Client: A tyrosine on a target helix meets side chains from both ends of this 92-residue minibinder. The target is a DUF952 domain-containing protein from Oceanospirillales.

Target: MRNLYRIVKADTWKEAKEIGHIPRCGNDERRNRIHLNVHEAVEYVAAKYYVPDEQPLAIEFDTSSFLENIEWLEPTDELPWKQPLVDIPNLPIHAVVAIHQLDPGLVDGKNTYKLRKVTQDTARHS

Starting binder: SEIDNLSNYLDDEQYRILMELLRRYGEEVIVEAYKEAIRETSPSASAEVLARAFFRALRRLYRGRVDEALLAYLDKNPAFLRLILKMRNVFQ

Backbone model:
């Protein structure tokens, strides 16, 4: 069983803590599925679709409570990893196991992120 | 498509703006206008500089009249300025 990731803007994460779940974005509502990412896709997806002033976070989820609701889409040329889609109403905050930083940068004028996993303050061997 | 993929990562206001641009001008014109704007600006150009390059390209490429009131609104709209930067990430 592997944990999955959702890239969440800082403002959305602030809202999620108040309401007890990760709010669906407009795309989740339109497609009636919650989009997650495998660990390997996080930096690429963040770099492609999030600008630094959005302050994206990589939220790590334990999937044990919704494992049977995950549909795995095959990779595409644009997204070369399997893509987990989750058929549940909302991602519960109690499934969150870690909140990781995405450190912004520029390489040859292109937006990049480096995933920085939580270490000393939440002492966990991952 | 890249536009379909990008739409997955937009907030509601960015999504409405993108869909309105596509409805008014067509996907082909919108995509080509973004590509021309990227070619005409430095990779480090501000969102405002890129947006204005996009508006110039849109005026060149669209066979009808562009809605100048809409473009003036978008020029100062933070959601659009963020959208234009996401488009650069996608098409660069």
């Amino acid at each position: 069983m592997r944990n999955l990731y959702r890239i969440v803007k800082a403002d959305t994460w602030k809202e999620a803590k108040e309401i007890g779940h990760i709010p669906r974005c407009g795309n989740d509502e339109r497609r009636n599925r919650i989009h997650l990412n495998v660990h390997e896709a996080v930096e690429y997806v963040a770099a492609k679709y999030y600008v630094p002033d959005e302050q994206p976070l990589a939220i790590e989820f334990d999937t044990s409570s919704f494992l049977e609701n995950i549909e795995w889409l095959e990779p595409t040329d644009e997204l070369p990893w399997k893509q987990p889609l989750v058929d549940i109403p909302n991602l519960p905050i109690h499934a969150v196991v870690a909140i990781h930083q995405l450190d912004p940068g520029l390489v040859d004028g292109k937006n990049t992120y480096k995933l920085r996993k939580v270490t000393q303050d939440t002492a966990r061997h991952s | 498509s890249e536009i379909d993929n990008l739409s997955n990562y937009l907030d509601d206001e960015q999504y409405r703006i993108l869909m309105e641009l596509l409805r008014r001008y067509g996907e082909e014109v919108i995509v080509e206008a973004y590509k021309e704007a990227i070619r005409e600006t430095s990779p480090s150009a501000s969102a405002e500089v890129l947006a204005r390059a996009f508006f110039r390209a849109l005026r060149r490429l669209y066979r009808g009249r562009v809605d100048e009131a809409l473009l003036a609104y978008l020029d100062k709209n933070p959601a659009f300025l963020r959208l234009i930067l996401k488009m650069r990430n996608v098409f660069q």

Consultant: That is target Tyr49, contacted by binder Leu6, Tyr9, Lys86 and Val90. All structures and binding effects here are computed rather than measured, and may be mistaken.

Client: Might Tyr15Leu+Val90Tyr bind more poorly than the start?

Consultant: Yes, far poorer binding is expected. Binder Tyr15 originally rests against target Arg30, and Val90 against target Lys48 and Tyr49; the variant has no reliable placement. Leucine may lack reach, or tyrosine may crowd valine's space.

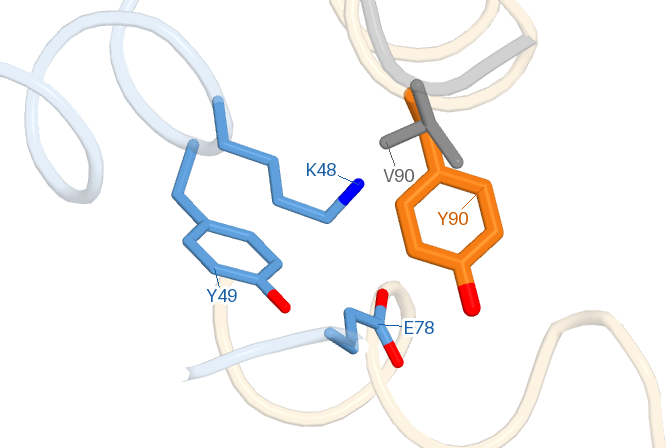
Val90Tyr beside target Lys48, Tyr49 and Glu78, with the old side chain gray, the new orange and target residues blue. Only one of the repeated predictions is pictured each time, with dashes for its possible hydrogen bonds; the text follows the consensus of the predictions, so the two can differ.

Client: How does Pro43Leu+Asn89Gln stack up against the start?

Consultant: Behind it in predicted binding, with its new contacts uncertain. Binder Pro43 originally touches target Gly109, while Asn89 hydrogen-bonds to the target's Ala47 backbone. A loosened loop or an overlong amide could be responsible.

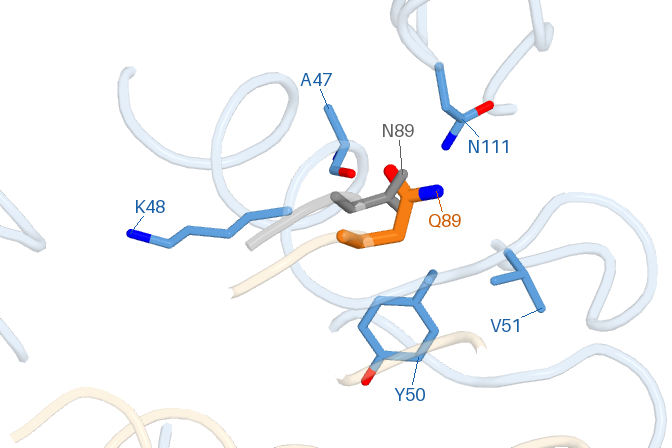
Asn89Gln with target Ala47, Lys48 and Asn111.

Client: Does Asp4Ser+Lys86Ser+Asn89His strengthen or weaken the complex?

Consultant: It greatly weakens the modelled complex, leaving no convincing arrangement. Binder Asp4 is peripheral, but Lys86 hydrogen-bonds to the target's Tyr49 backbone and forms a salt bridge with target Glu54. Serine lacks that reach and charge, though replacing Asn89 may also hurt.

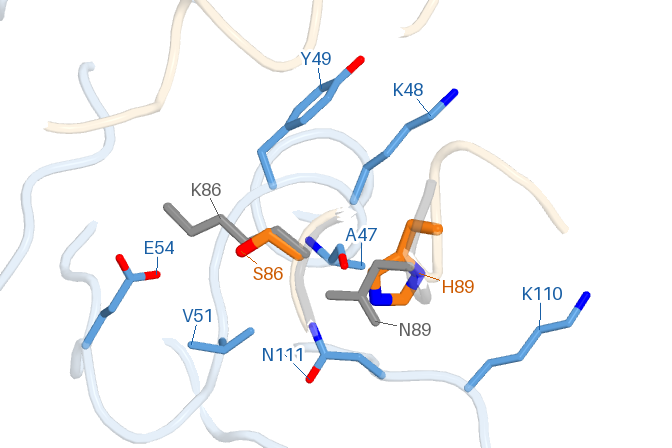
Lys86Ser+Asn89His overlaid on the earlier pose, near target Ala47, Tyr49 and Glu54.

Client: With Ser7Ala as the only difference, would binding remain the same?

Consultant: Yes, it is predicted to stay about level, so the start remains the current lead. Both residues make a backbone hydrogen bond to target Arg30, suggesting the hydroxyl is dispensable.

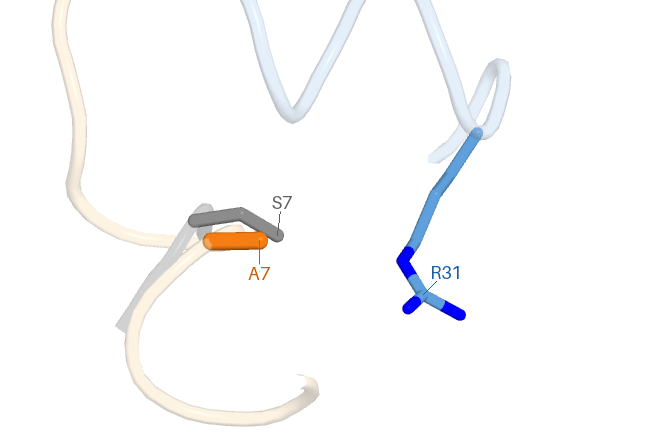
Ser7Ala near target Arg31.

Client: Evaluate Leu6Phe+Arg82Phe: better binder, worse binder, or equivalent?

Consultant: Much worse, by prediction, with no dependable docking. Binder Leu6 normally nestles against target Tyr49, while Arg82 pairs with target Asp53 and lies along target Val51 and Glu54. Phenylalanine may be too bulky at the first position and cannot complement the acids at the second.

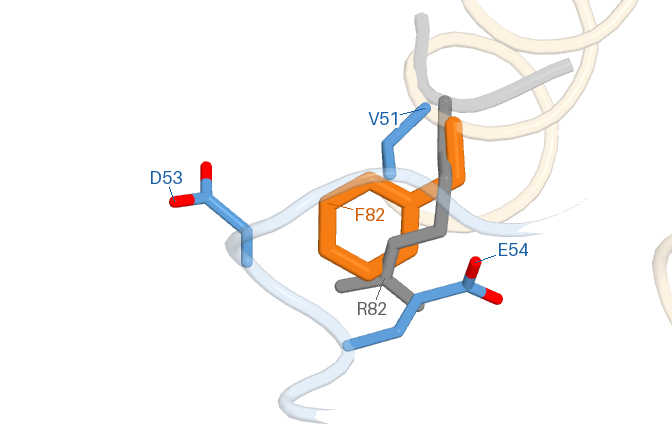
Arg82Phe with target Val51, Asp53 and Glu54.

Client: Might Glu2Asp+Leu6Trp+Leu85Asp bind more poorly?

Consultant: Yes, a large loss is expected, and the bound geometry is unresolved. Shortening binder Glu2 could strain its salt bridge to target Lys48, tryptophan could crowd target Tyr49, and Asp85 brings charge near the target's nonpolar Val51.

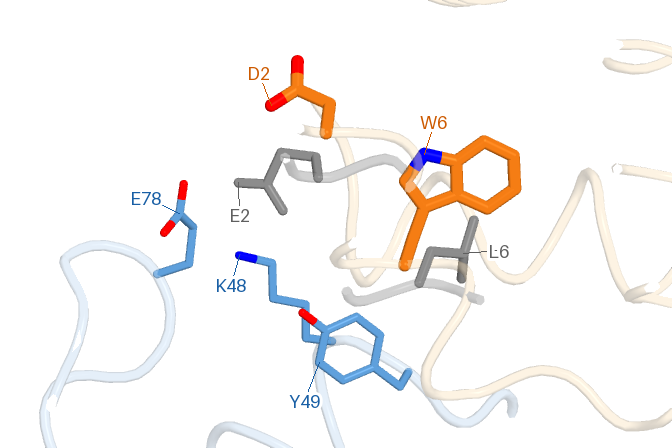
Glu2Asp+Leu6Trp overlaid on the earlier pose, near target Lys48, Tyr49 and Glu78.

Client: How does Asn8Thr+Tyr9Leu compare with the current lead?

Consultant: Far behind in the predictions, without a trustworthy fit. Binder Asn8 starts out hydrogen-bonded to target Asn27 and Arg31, and Tyr9 sits among target Val45, Tyr49 and Tyr50. The shorter replacements may sacrifice polar reach, aromatic packing or both.

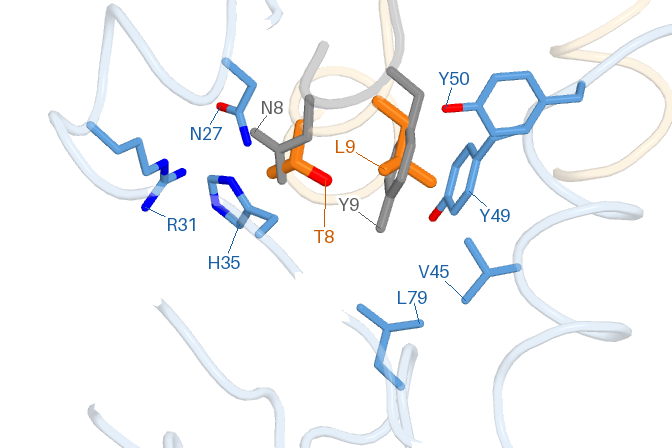
Asn8Thr+Tyr9Leu with target Asn27, Arg31, Val45, Tyr49 and Tyr50.

Client: Does Glu2Phe+Asp11Leu+Pro43Ala strengthen or weaken the complex?

Consultant: It weakens predicted binding sharply, and new contacts cannot be assigned. Hydrophobic replacements cannot keep the salt bridges from binder Glu2 and Asp11 to target Lys48 and Lys9, respectively. Losing proline beside target Gly109 may contribute too.

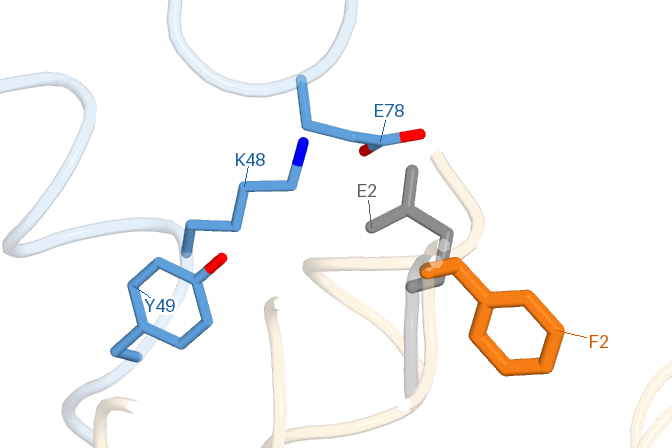
Glu2Phe with target Lys48, Tyr49 and Glu78.

Client: If Gln14Glu were the only difference, would binding stay the same?

Consultant: No, it is predicted to increase, making this design the current lead. Binder Gln14 only grazes target Glu54, and glutamate puts a like charge there, which does not explain the gain. Elsewhere, binder Leu10 gains a backbone hydrogen bond to target Arg30 and Lys86 meets target Val51, while Arg82 loses its bridge to target Asp53.

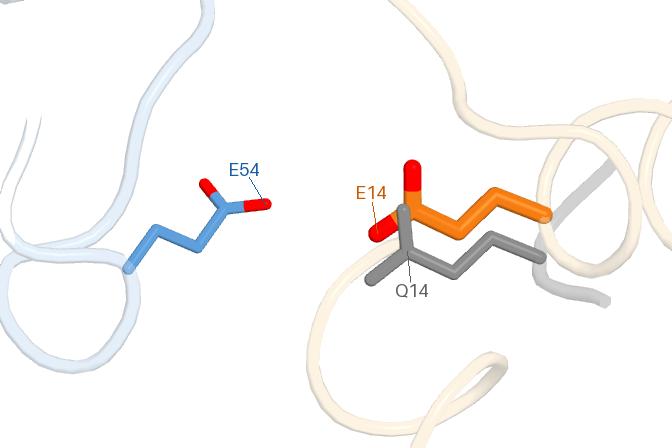
Gln14Glu beside target Glu54.

Client: Is Asn8Tyr+Asn89Arg+Val90Ala better, worse or equivalent?

Consultant: A far worse predicted binder, with no settled position. In the current lead, binder Asn8 hydrogen-bonds to target Asn27 and Arg31, and Asn89 to target Ala47. Larger residues may not fit there, while alanine offers target Tyr49 less surface than valine.

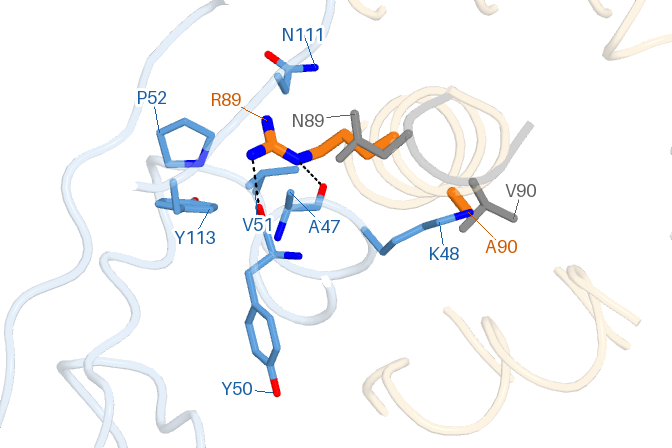
Asn89Arg+Val90Ala with target Ala47, Lys48 and Asn111.

Client: Might Ser7Ala+Asn8Gln bind more poorly?

Consultant: No, similar binding is expected, and the current lead stays. Binder Ala7 makes a backbone hydrogen bond to target Arg30, which serine only brushes in this lead. Gln8 keeps the bonds to target Asn27 and Arg31, so a longer amide seems acceptable.

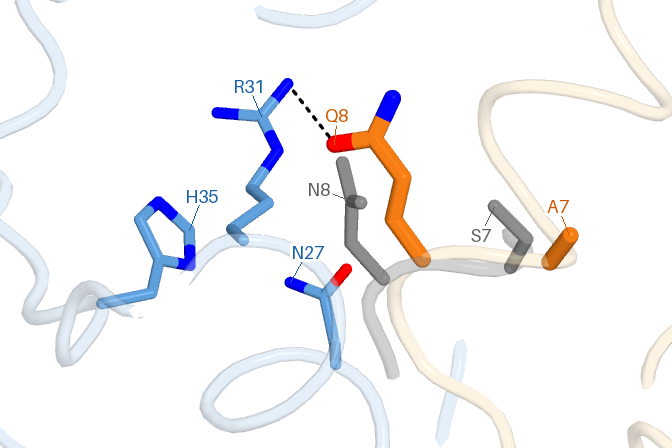
Ser7Ala+Asn8Gln with target Asn27, Arg31 and His35.

Client: How does Ser7Ala+Tyr34Ile+Ala69Gly stack up?

Consultant: Ahead on predicted binding, so all three mutations carry forward. Binder position 7 still just skims target Arg30, Leu10 loses its bond to that residue, and positions 34 and 69 have no lasting target contact before or after. The contacts leave this gain unexplained.

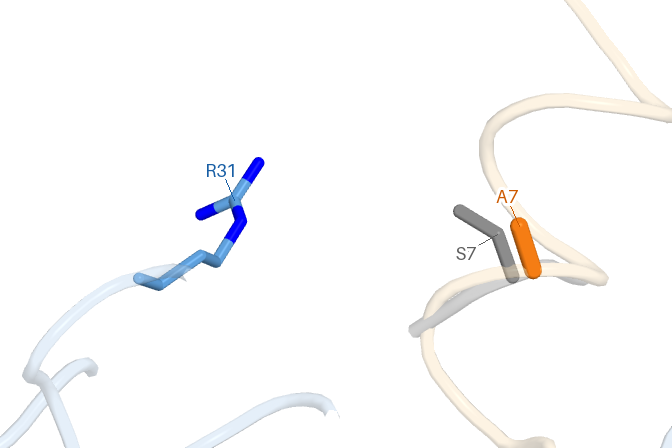
Ser7Ala beside target Arg31.

Client: Does Glu2Arg+Asn8Gln strengthen or weaken the complex?

Consultant: Neither, as modelled, so it is not kept. Binder Arg2 still touches target Glu78 but gives up the bridge to target Lys48, while Gln8 adds a hydrogen bond to target Arg31. The effects may be small or may cancel.

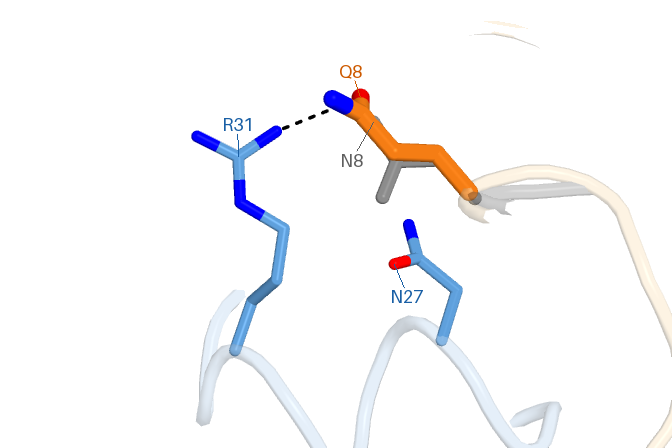
Asn8Gln with target Asn27 and Arg31.

Client: With Ile3Leu alone, would binding remain the same?

Consultant: Yes, little change is expected, and isoleucine stays. Neither side chain engages the target steadily, and binder Leu10 regains its backbone bond to target Arg30 without evident benefit.

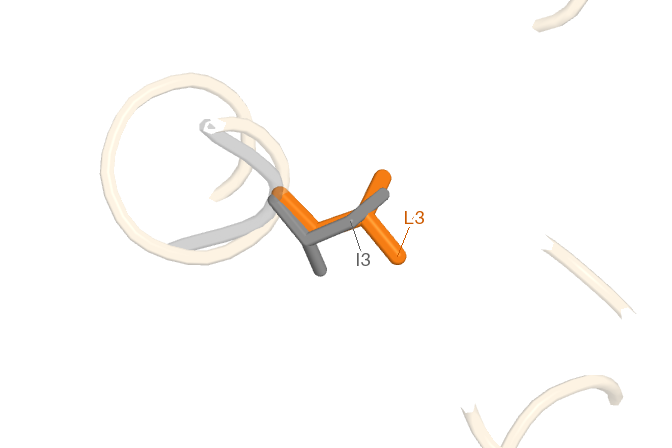
Ile3Leu, with no target residue close enough to draw.

Client: Evaluate Glu2Asn+Gln92Trp: better, worse or equivalent?

Consultant: Equivalent by prediction, and not adopted. Binder Asn2 drops the bridge to target Lys48 and scarcely reaches target Glu78, again suggesting that bridge is optional. Trp92 leans on target Lys110 just as glutamine does.

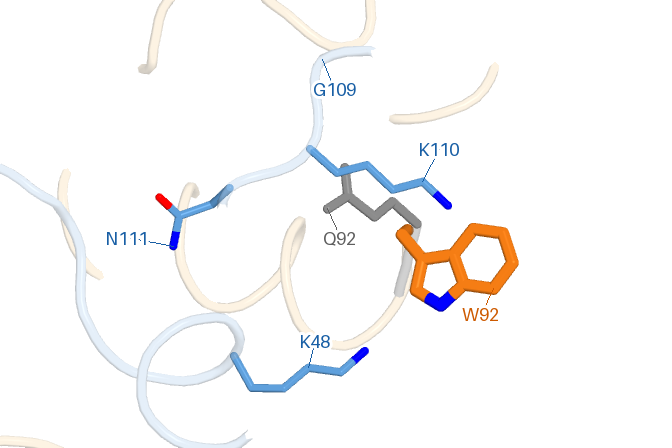
Gln92Trp with target Gly109, Lys110 and Asn111.

Client: Might Ser1Tyr+Lys86Glu bind more poorly?

Consultant: Yes, much poorer binding is expected, with no credible bound arrangement. Binder Ser1 hardly meets target Glu78, whereas Lys86 lies across target Tyr49 and Val51 and pairs with target Glu54. Repulsion from the reversed charge is the likelier cause, although it is not isolated.

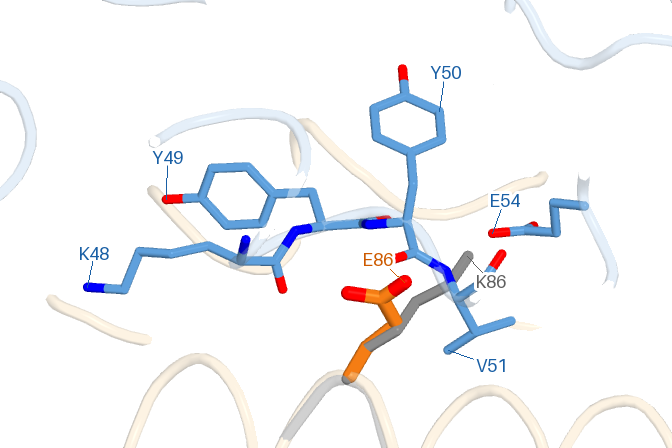
Lys86Glu overlaid on the earlier pose, near target Tyr49, Val51 and Glu54.

Client: How does Asn89His alone compare with the current lead?

Consultant: Behind it in computed binding. Histidine keeps the bond to the target's Ala47 backbone and the packing against target Lys48 and Asn111, and adds target Val51. Those contacts do not explain the loss; perhaps the ring fits less comfortably than a small amide.

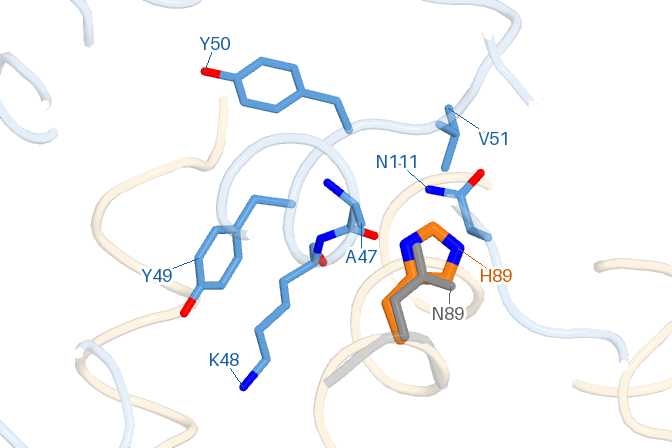
Asn89His with target Ala47, Lys48, Val51 and Asn111.

Client: Does Leu70Trp strengthen or weaken the complex?

Consultant: It is predicted to do neither, so leucine stays. Binder position 70 has no persistent target contact either way, although binder Tyr9 picks up target His35.

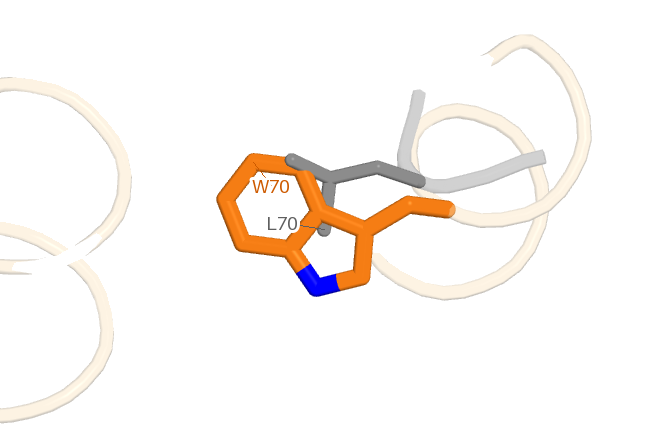
Leu70Trp, with no target residue within drawing range.

Client: If Asp4Glu+Leu10Ala were the only difference, would binding stay the same?

Consultant: No, an increase is predicted, and both mutations are kept. Binder position 4 still lacks a stable target contact, and Ala10 loses leucine's faint touch on target Arg30. Binder Asn5 gains packing against target Tyr49, and Tyr9 against target His35, but Glu2 loses its bridge to target Lys48 and Asp11 nears the like-charged target Glu54. The benefit may come indirectly, from how the first helix sits.

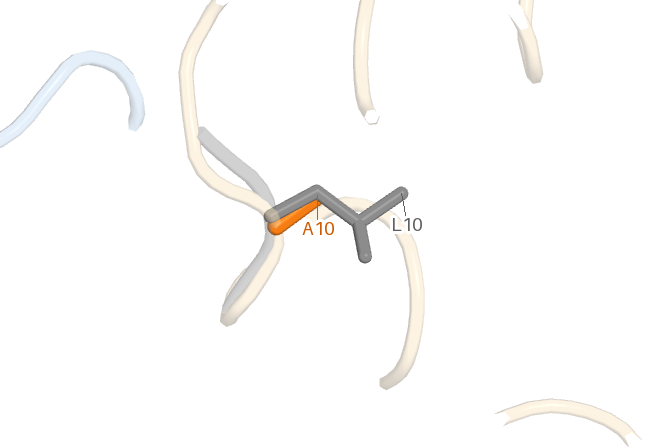
Leu10Ala, with no target residue near enough to show.

Client: Which design is best overall?

Consultant: The one carrying Asp4Glu+Ser7Ala+Leu10Ala+Gln14Glu+Tyr34Ile+Ala69Gly. It is predicted to bind far better than the start, with a confidently modelled interface.

Final binder: SEIENLANYADDEEYRILMELLRRYGEEVIVEAIKEAIRETSPSASAEVLARAFFRALRRLYRGRVDEGLLAYLDKNPAFLRLILKMRNVFQ

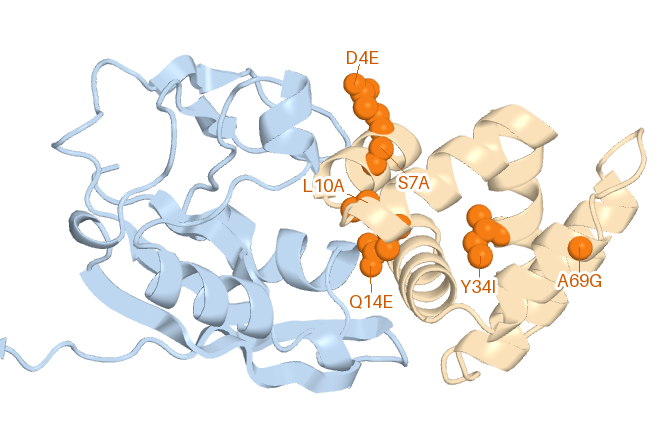
The final complex, with the target pale blue, the binder pale orange and side chains that differ from the start as orange spheres.

Client: What does this target want from a binder?

Consultant: The predictions favor keeping the central contacts, with gains arising at the margins or away from the interface. Around target Tyr49, that means moderately sized hydrophobic residues at binder positions 6 and 90 and an aromatic at 9. It also means positive binder Arg82 and Lys86 facing target Glu54, acidic Asp11 facing target Lys9, Tyr15 against target Arg30, and an amide at position 8 beside target Asn27.

They disfavor enlarging binder positions 6 and 89, resizing 90, or removing the positive charge at 82 or 86, while position 2 appears to accept some variation. Most of these preferences are inferred from combined mutations. The most directly supported is a compact asparagine at binder position 89, against the target's Ala47 backbone.